# Designing a nanobody against an actinomycete 8-oxo-dGTP diphosphatase

A glutamate on one of the target's helices is the most distinctive residue of this site: in the starting design, acidic, basic and nonpolar binder side chains all crowd around it. The target is an 8-oxo-dGTP diphosphatase from Actinomycetes, and the binder is a 116-residue nanobody. All structures and binding effects here are computed, not measured.

Target sequence: MRTDLPRGAVAIITNSKGELLLHLRDDIPSIAWPGHWSVLGGGCDPGEHPRRAIVRELREEAGLTITRLEELCEVFDEHGSGQLITVYAANWDGDAALLPLSEGAKLSWVAPGQLDTLTIPPFIRTAIDRYLAARP

Starting nanobody: EVKLVESGGGLVQPGGSLRLSCAASGSLFSRMTIGWYRQTPGKQRDLVADIAAIGITRYGDSVKGRFTISRDNTKNTVYLQMNSLKPEDTAVYYCYGKHKWDPRYWGQGTQVTVSS

Predicted complex (target, then binder):
């Protein structure tokens, strides 16, 4: 049972073209998965349910207000943060270049066919692959 | 690695004011959400306020309108201005930092006592 692990949440956000909203993690040795491309999200605050955490994290990281989120699965970041992460899905068709990001942050729409050109944490790639495989 | 250094706090009369500071070491400050939780004995830590790297703020219901959080990126420091203090604001205040999925960063805590 993994119920005693620290918890987090991430969101697989796609646009009407089927592209995924990914961000480049800071390349600093002290953080989990430095320099990797990933989805938006973060750890839960004390006592915070993963669904509330993902709504908050989208707002904090990118100024996104997205509340229609479908829960997809849980994944475990064994080799990084050690968190049990709830994966959500959402649709958003905005322009990533217009989002309010902190200095130096990078957020991009990425086509599924371009995923193999990026370095992505394995547990995130697993979640993305599951999401893509489940679409009709 | 990030280290959070807290300052401020102390004893103040009801209706008084205090300003807490939290300075962050390391290169992550400009990417972090930083703020405070407070704790009284036997209770959970409660959010007081925090401020995201992009400037979005949150306040606990009991402090909204009385406390103001701000950040100064040139000094790698976040400030909590606490006005109109009440006895129920008495607690240990912990500086709190977070960056995405990384483990949380906590300061050592500072005592705030509001008493006549």
């Amino acid at each position: 049972m993994r119920t005693d692990l620290p918890r987090g949440a991430v969101a697989i956000i796609t646009n009407s073209k089927g592209e995924l909203l990914l961000h480049l993690r800071d390349d600093i040795p002290s953080i989990a998965w430095p320099g990797h491309w990933s989805v938006l999200g973060g750890g839960c605050d004390p006592g915070e349910h993963p669904r509330r955490a993902i709504v908050r994290e989208l707002r904090e990281e990118a100024g996104l207000t997205i509340t229609r989120l479908e829960e997809l699965c849980e994944v475990f970041d064994e080799h990084g943060s050690g968190q049990l992460i709830t994966v959500y899905a959402a649709n958003w068709d905005g322009d990533a270049a217009l989002l309010p990001l902190s200095e130096g942050a990078k957020l991009s729409w990425v086509a599924p066919g371009q995923l193999d050109t990026l370095t992505i944490p394995p547990f995130i790639r697993t979640a993305i692959d599951r999401y893509l495989a489940a679409r009709p | 690695e990030v280290k959070l250094v807290e300052s401020g706090g102390g004893l103040v009369q009801p209706g008084g004011s205090l300003r807490l500071s939290c300075a962050a070491s390391g290169s992550l400050f400009s990417r972090m959400t930083i703020g405070w939780y407070r704790q009284t004995p036997g209770k959970q830590r409660d959010l007081v306020a925090d401020i995201a790297a992009i400037g979005i703020t949150r306040y606990g219901d009991s402090v909204k309108g009385r406390f103001t959080i701000s950040r100064d990126n040139t000094k790698n420091t976040v400030y909590l201005q606490m006005n109109s203090l009440k006895p129920e604001d008495t607690a240990v205040y912990y500086c709190y930092g977070k960056h995405k999925w990384d483990p949380r960063y906590w300061g050592q805590g500072t005592q705030v006592t509001v008493s006549s």

Numbering runs sequentially along each chain, with no antibody scheme. Every change is in the binder, and each variant is compared with the parent sequence, the best design up to that point.

## L28F and R31Y

With L28F and R31Y in place, the binder is predicted to underperform the parent sequence. In the parent's CDR1, L28 rests against target I31, while R31 forms a salt bridge with target D26 and a hydrogen bond to the backbone of target E103. The variant cannot be placed reliably. Losing the charge pair is a plausible cause, though the bulkier phenylalanine may contribute. The pair is dropped.

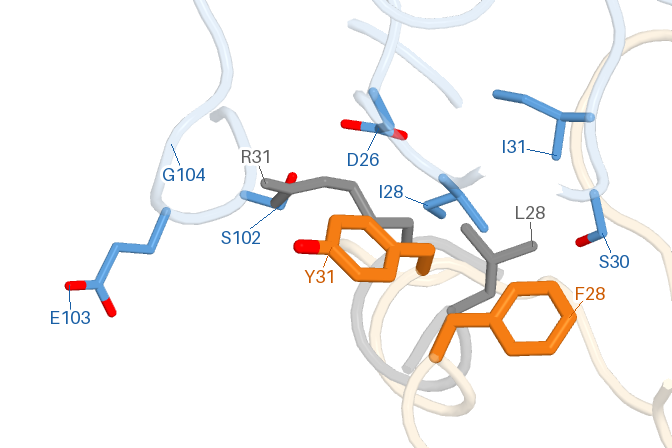
R31Y and L28F near target D26, I31 and E103, with old side chains in gray, new ones in orange and target residues in blue. Dashes in these pictures mark polar contacts in a single prediction; the text follows the consensus of the predictions, so the two can differ.

## A52T and K100L

The variant with A52T and K100L is computed to bind far more weakly than the parent sequence. A52 in CDR2 lies against target E60. K100 in CDR3 touches target H23, pairs with E61 and shares a backbone hydrogen bond with G43. Leucine cannot pair with a glutamate, and branched threonine may crowd its neighbors, but without a dependable model both are guesses. Neither change is kept.

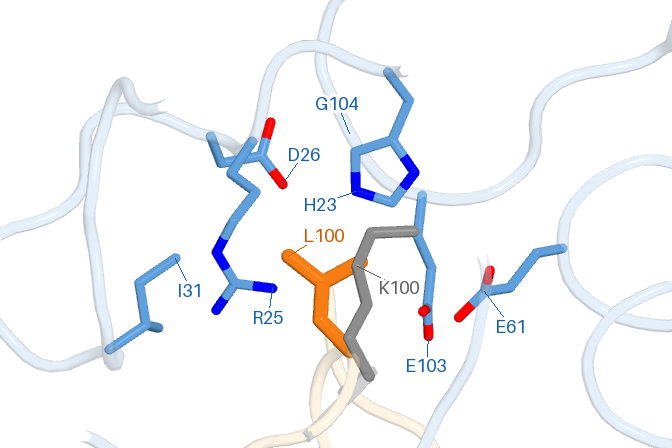
K100L near target H23, R25 and E61.

## T33I and K98Y

For T33I with K98Y, predicted binding drops sharply. T33 in CDR1 only grazes target E60, whereas K98 in CDR3 forms a salt bridge with target D45. No trustworthy complex emerges. Removing a positive charge from this acidic patch seems the likelier problem, and the parent stands.

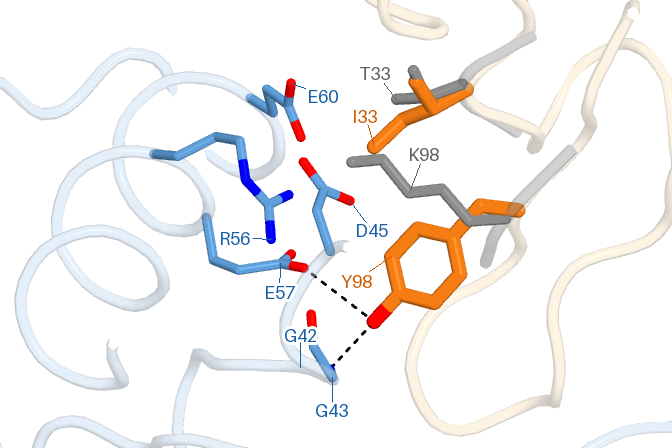
K98Y and T33I near target D45, R56, E57 and E60.

## R58K and K98H

The variant carrying R58K and K98H is predicted to bind less avidly than the parent sequence. R58 in CDR2 bridges target D45 and E60, and K98 also pairs with D45. Lysine keeps the charge but lacks arginine's broad guanidinium group, while histidine is short and mostly neutral. Either could weaken the network, although the variant's placement is too uncertain to tell. Both are discarded.

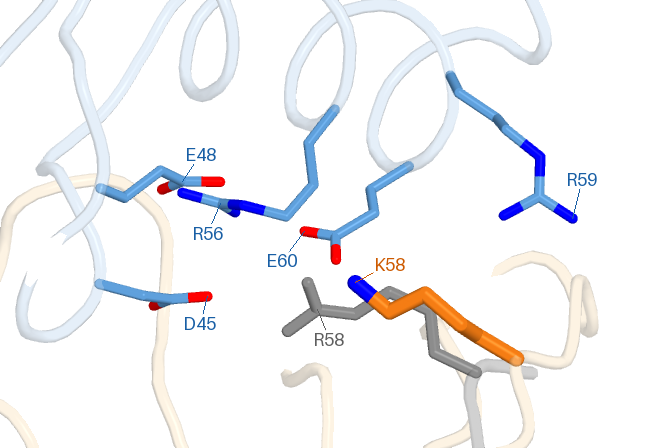
R58K near target D45, R56 and E60.

## S30D and W101G

With S30D and W101G, the binder's modelled hold on the target is stronger. S30 in CDR1 brushes target S102, and D30 finds no steady partner. W101 in CDR3 fills a pocket lined by target V10, R25, S38, G41, G42 and F123, whereas G101 only skims the target around G42 and Q83. Binder K100 also loses its salt bridge with target E61. The contacts do not explain the gain, but this variant becomes the parent sequence.

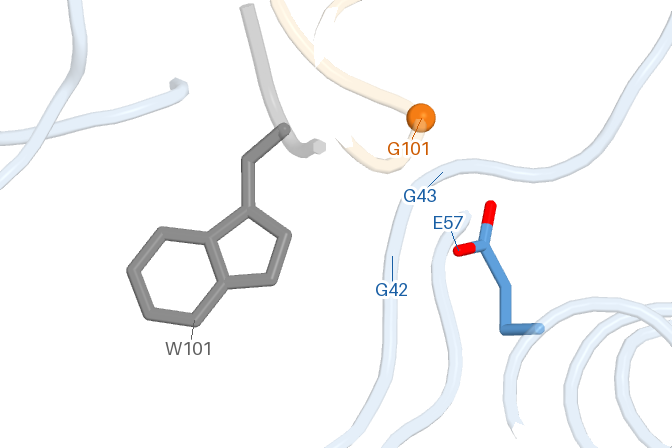
W101G near target G42, G43 and E57, with the old binder laid onto the new pose.

## H99Y and K100Q

With H99Y and K100Q in place, the binder is predicted to fall far below the parent sequence. H99 in CDR3 hydrogen-bonds to target D26 and leans on I31, and K100 lies against target E61. The variant has no reliable pose. Altering both neighbors may leave too little to anchor a loop already missing its tryptophan. The parent is retained.

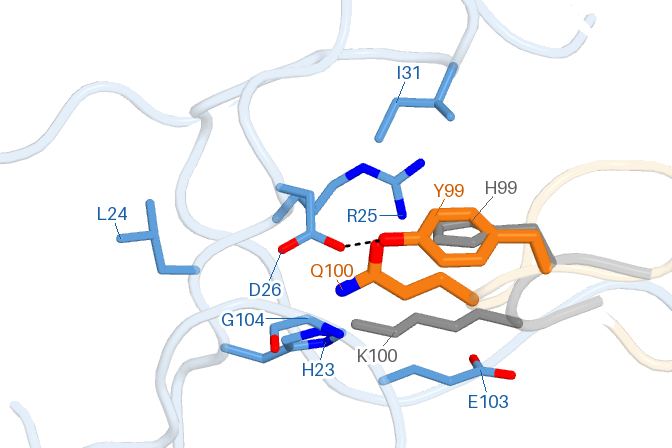
K100Q and H99Y near target H23, R25, D26 and I31.

## K100G and G101W

Binding computed for K100G with G101W is much weaker than that of the parent sequence. The tryptophan returns in place of a glycine that makes only glancing contact, but position 100 loses the side chain that meets target E61. No convincing complex results. Glycine at 100 may leave the loop too flexible to seat the ring, and the pair is set aside.

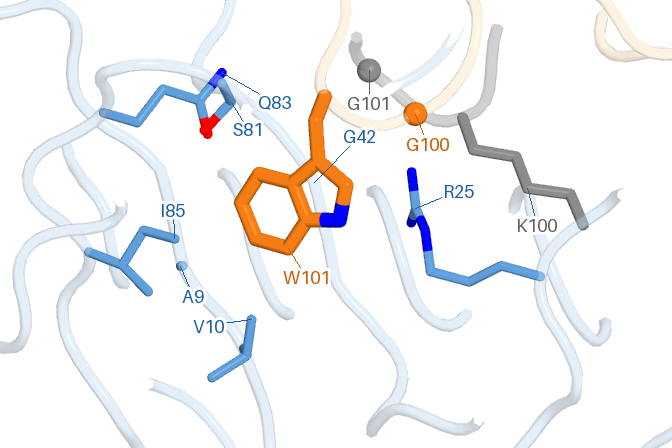
G101W and K100G near target V10, R25, G42 and I85, with the variant laid onto the earlier design's pose.

## H99Y and G101W

For H99Y with G101W, predicted binding rises sharply. Y99 keeps histidine's contacts with target D26 and I31 and adds a hydrogen bond to the D26 backbone. W101, unlike glycine, fills the pocket among target V10, R25, G42, I85 and F123, and it hydrogen-bonds to D77. Binder K100 regains its salt bridge with target E61, and binder R58 pairs with target E60.

Each change appeared earlier in a variant that also replaced K100 and was predicted to be much weaker, which suggests that the aromatic rings work well with the lysine between them. Both are carried into the new parent sequence.

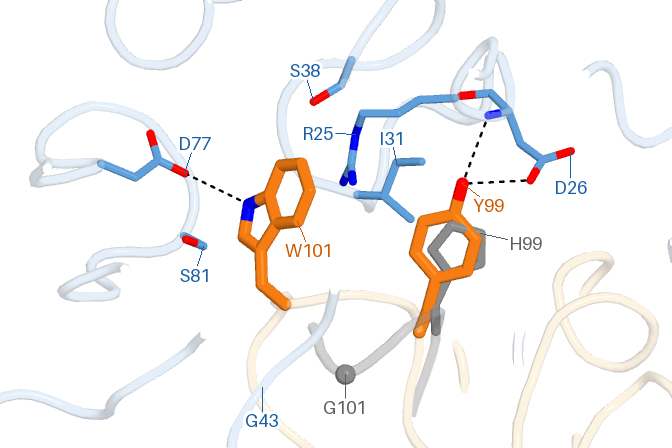
G101W and H99Y near target R25, D26, I31 and D77, with the old binder laid onto the new pose.

## A53N and K100D

The variant with A53N and K100D is expected to bind far less avidly than the parent sequence. In CDR2, N53 turns a faint contact with target S102 into a hydrogen bond to its backbone. D100 gains a salt bridge with target R25, but gives up lysine's bonds to G43 and E61 and sits near the acidic E61 and E103. Repulsion probably outweighs the new bonds. Neither change stays.

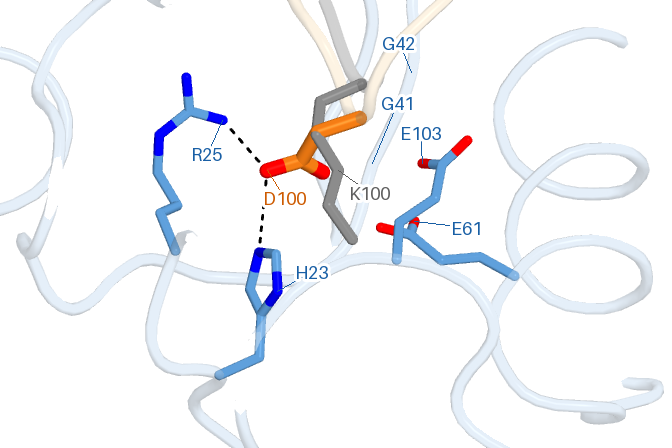
K100D near target H23, R25, E61 and E103.

## D50T and A53Y

With D50T and A53Y, the binder's predicted hold is much weaker. T50 removes a negative charge near target E60. Y53 presses against target S102, which alanine hardly reaches, and hydrogen-bonds to the E61 backbone. Both look helpful locally, yet binder R31, K100 and W101 each lose a contact. The large tyrosine may shift the binder off its seat. The parent stands.

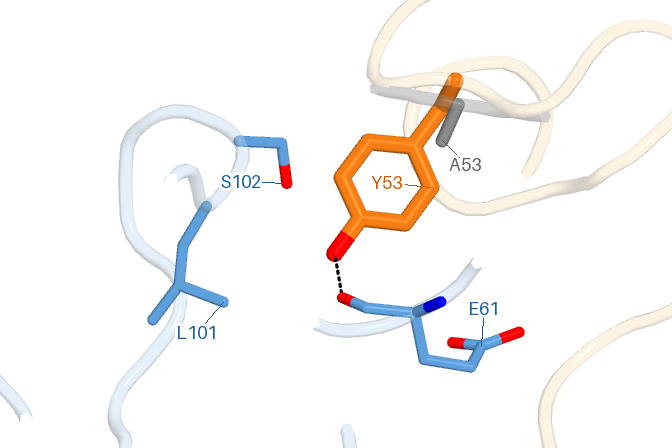
A53Y near target E61, L101 and S102.

## S27G and A52S

With S27G and A52S in place, the binder is predicted to outperform the parent sequence. Position 27 in CDR1 just brushes target I28, before and after. S52 keeps alanine's contact with target E60 and adds a hydrogen bond to its backbone, while binder R104 loses one to target G43. A small, unbranched hydroxyl side chain plausibly suits position 52, though glycine may also help by relaxing CDR1. Both changes enter the parent sequence.

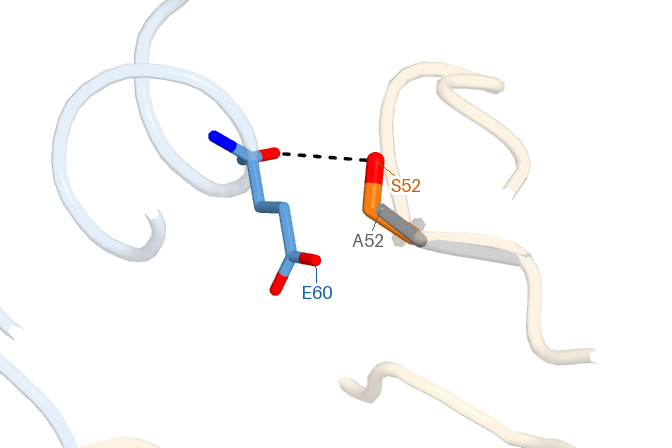
A52S beside target E60.

## I56L and D102S

The variant with I56L and D102S is computed to bind far more weakly than the parent sequence. In CDR2, I56 touches target R59 and E60, whereas L56 keeps only R59. In CDR3, D102 forms a salt bridge with target R25 and a hydrogen bond to the A32 backbone, and serine makes neither. The lost charge pair is the leading suspect. Both changes are dropped.

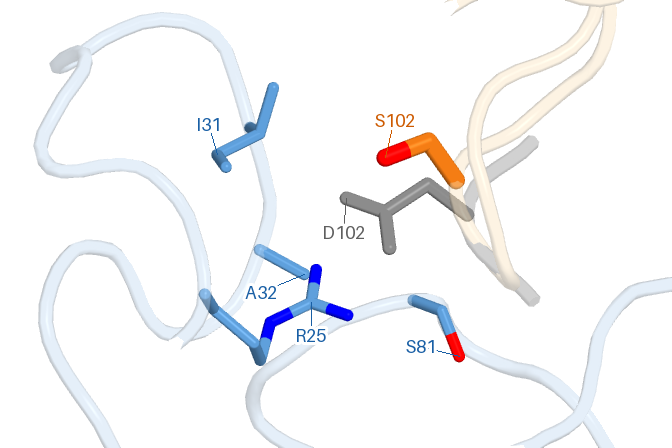
D102S near target R25, I31 and A32.

## K100Q and Y105I

For K100Q with Y105I, predicted binding falls steeply. Q100 loses the salt bridge with target E61, but keeps the backbone bond to G43 and hydrogen-bonds to H23, R25 and E103. Binder Y105 lightly touches target S30 and I31, while I105 has no steady contact. Binder S52 also loses its hydrogen bond to target E60. These contacts do not settle which change is responsible, and neither is kept.

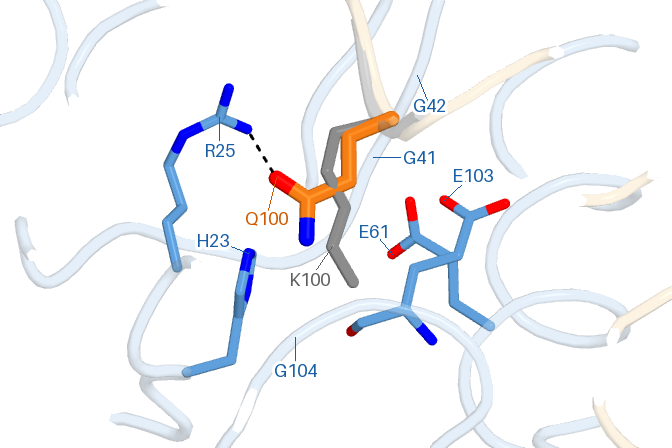
K100Q near target H23, R25, E61 and E103.

## I34V and K100Q

The variant with I34V and K100Q is expected to bind about as well as the parent sequence. Position 34 in CDR1 has no steady target contact with either side chain. Q100 again trades the salt bridge with target E61 for hydrogen bonds to H23 and R25, keeping the G43 backbone bond. Glutamine can therefore be tolerated here. Unless I34V compensates for it, the previous drop points to Y105I, perhaps through the shape of CDR3. With no gain, the parent remains.

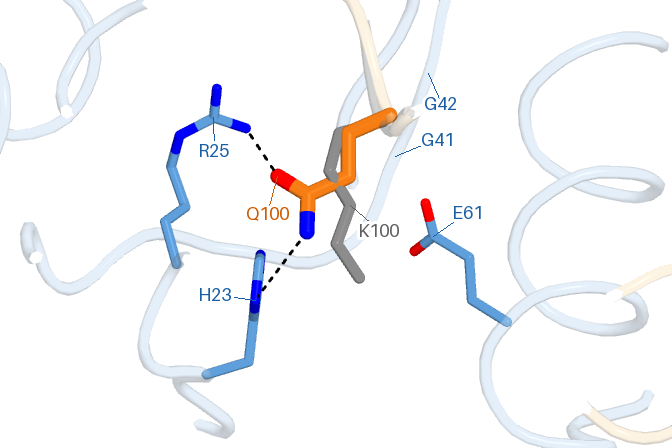
K100Q near target H23, R25 and E61.

## Y99L and D102E

With Y99L and D102E, the binder's modelled hold is much weaker. L99 loses tyrosine's hydrogen bonds to target D26 and only grazes I31. E102 keeps the bond to the target A32 backbone but loses the salt bridge with R25, suggesting that side-chain length matters as well as charge. Either loss could account for the drop, and both changes are discarded.

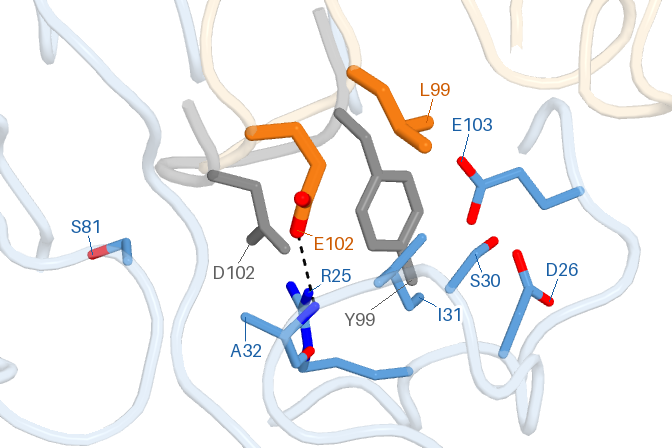
D102E and Y99L near target R25, D26, I31 and A32.

## D50F and I56D

With D50F and I56D in place, the binder is predicted to fall well short of the parent sequence. D50 sits near target E60, and I56 rests against target R59 and E60. The variant cannot be positioned with confidence. Phenylalanine may be too bulky for this charged patch, and D56 could be repelled by E60. The parent is retained.

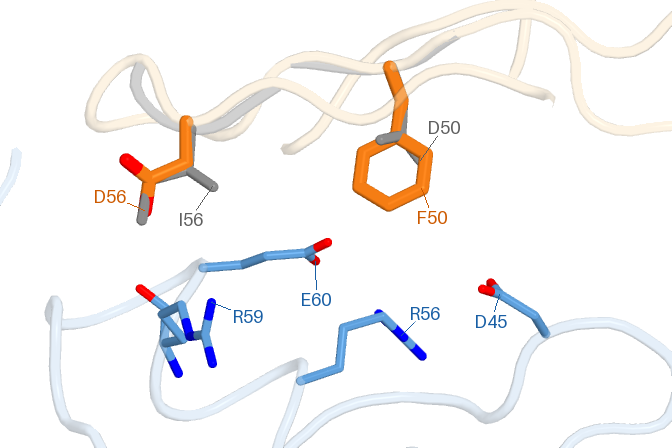
I56D and D50F near target D45, R56, R59 and E60, with the variant laid onto the earlier design's pose.

## The final design

The best design comes from the S27G and A52S variant. It differs from the start by S27G, S30D, A52S and H99Y, with W101 removed and later restored. It is predicted to bind far better than the starting nanobody, through a confidently modelled interface.

Final sequence: EVKLVESGGGLVQPGGSLRLSCAASGGLFDRMTIGWYRQTPGKQRDLVADISAIGITRYGDSVKGRFTISRDNTKNTVYLQMNSLKPEDTAVYYCYGKYKWDPRYWGQGTQVTVSS

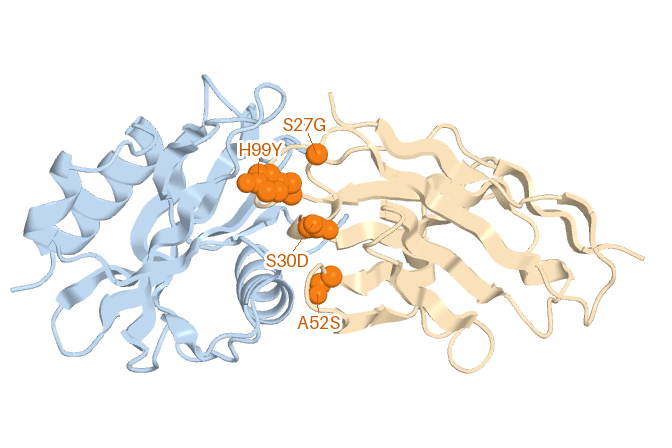
The whole final complex, with the target in pale blue, the binder in pale orange and side chains that differ from the start as orange spheres.

## What this target wants from a binder

The predictions favor an interface centered on CDR3, though changes came in pairs, so individual roles remain inferences. Tyrosine at binder position 99 covers target I31 and hydrogen-bonds to D26. Position 100 suits a long polar side chain: lysine pairs with target E61, and glutamine can be tolerated. Tryptophan at 101 fills the pocket by target V10 and F123, although one improved variant lacks it. Aspartate at 102 pairs with target R25.

Around this core, the models favor positive charges facing the target's acids: binder R31 at target D26, and binder R58, K98 and R104 at the patch around target D45 and E60. In CDR2, they favor a small serine at 52, with isoleucines at 54 and 56 for nonpolar contact.

The predictions argue against leucine, glycine or aspartate at binder position 100, and against replacing the basic residues at 31, 58 and 98. Variants that enlarge A53 or replace D50, I56, D102 or Y105 also fare poorly, sometimes despite new hydrogen bonds or the removal of an apparent charge clash.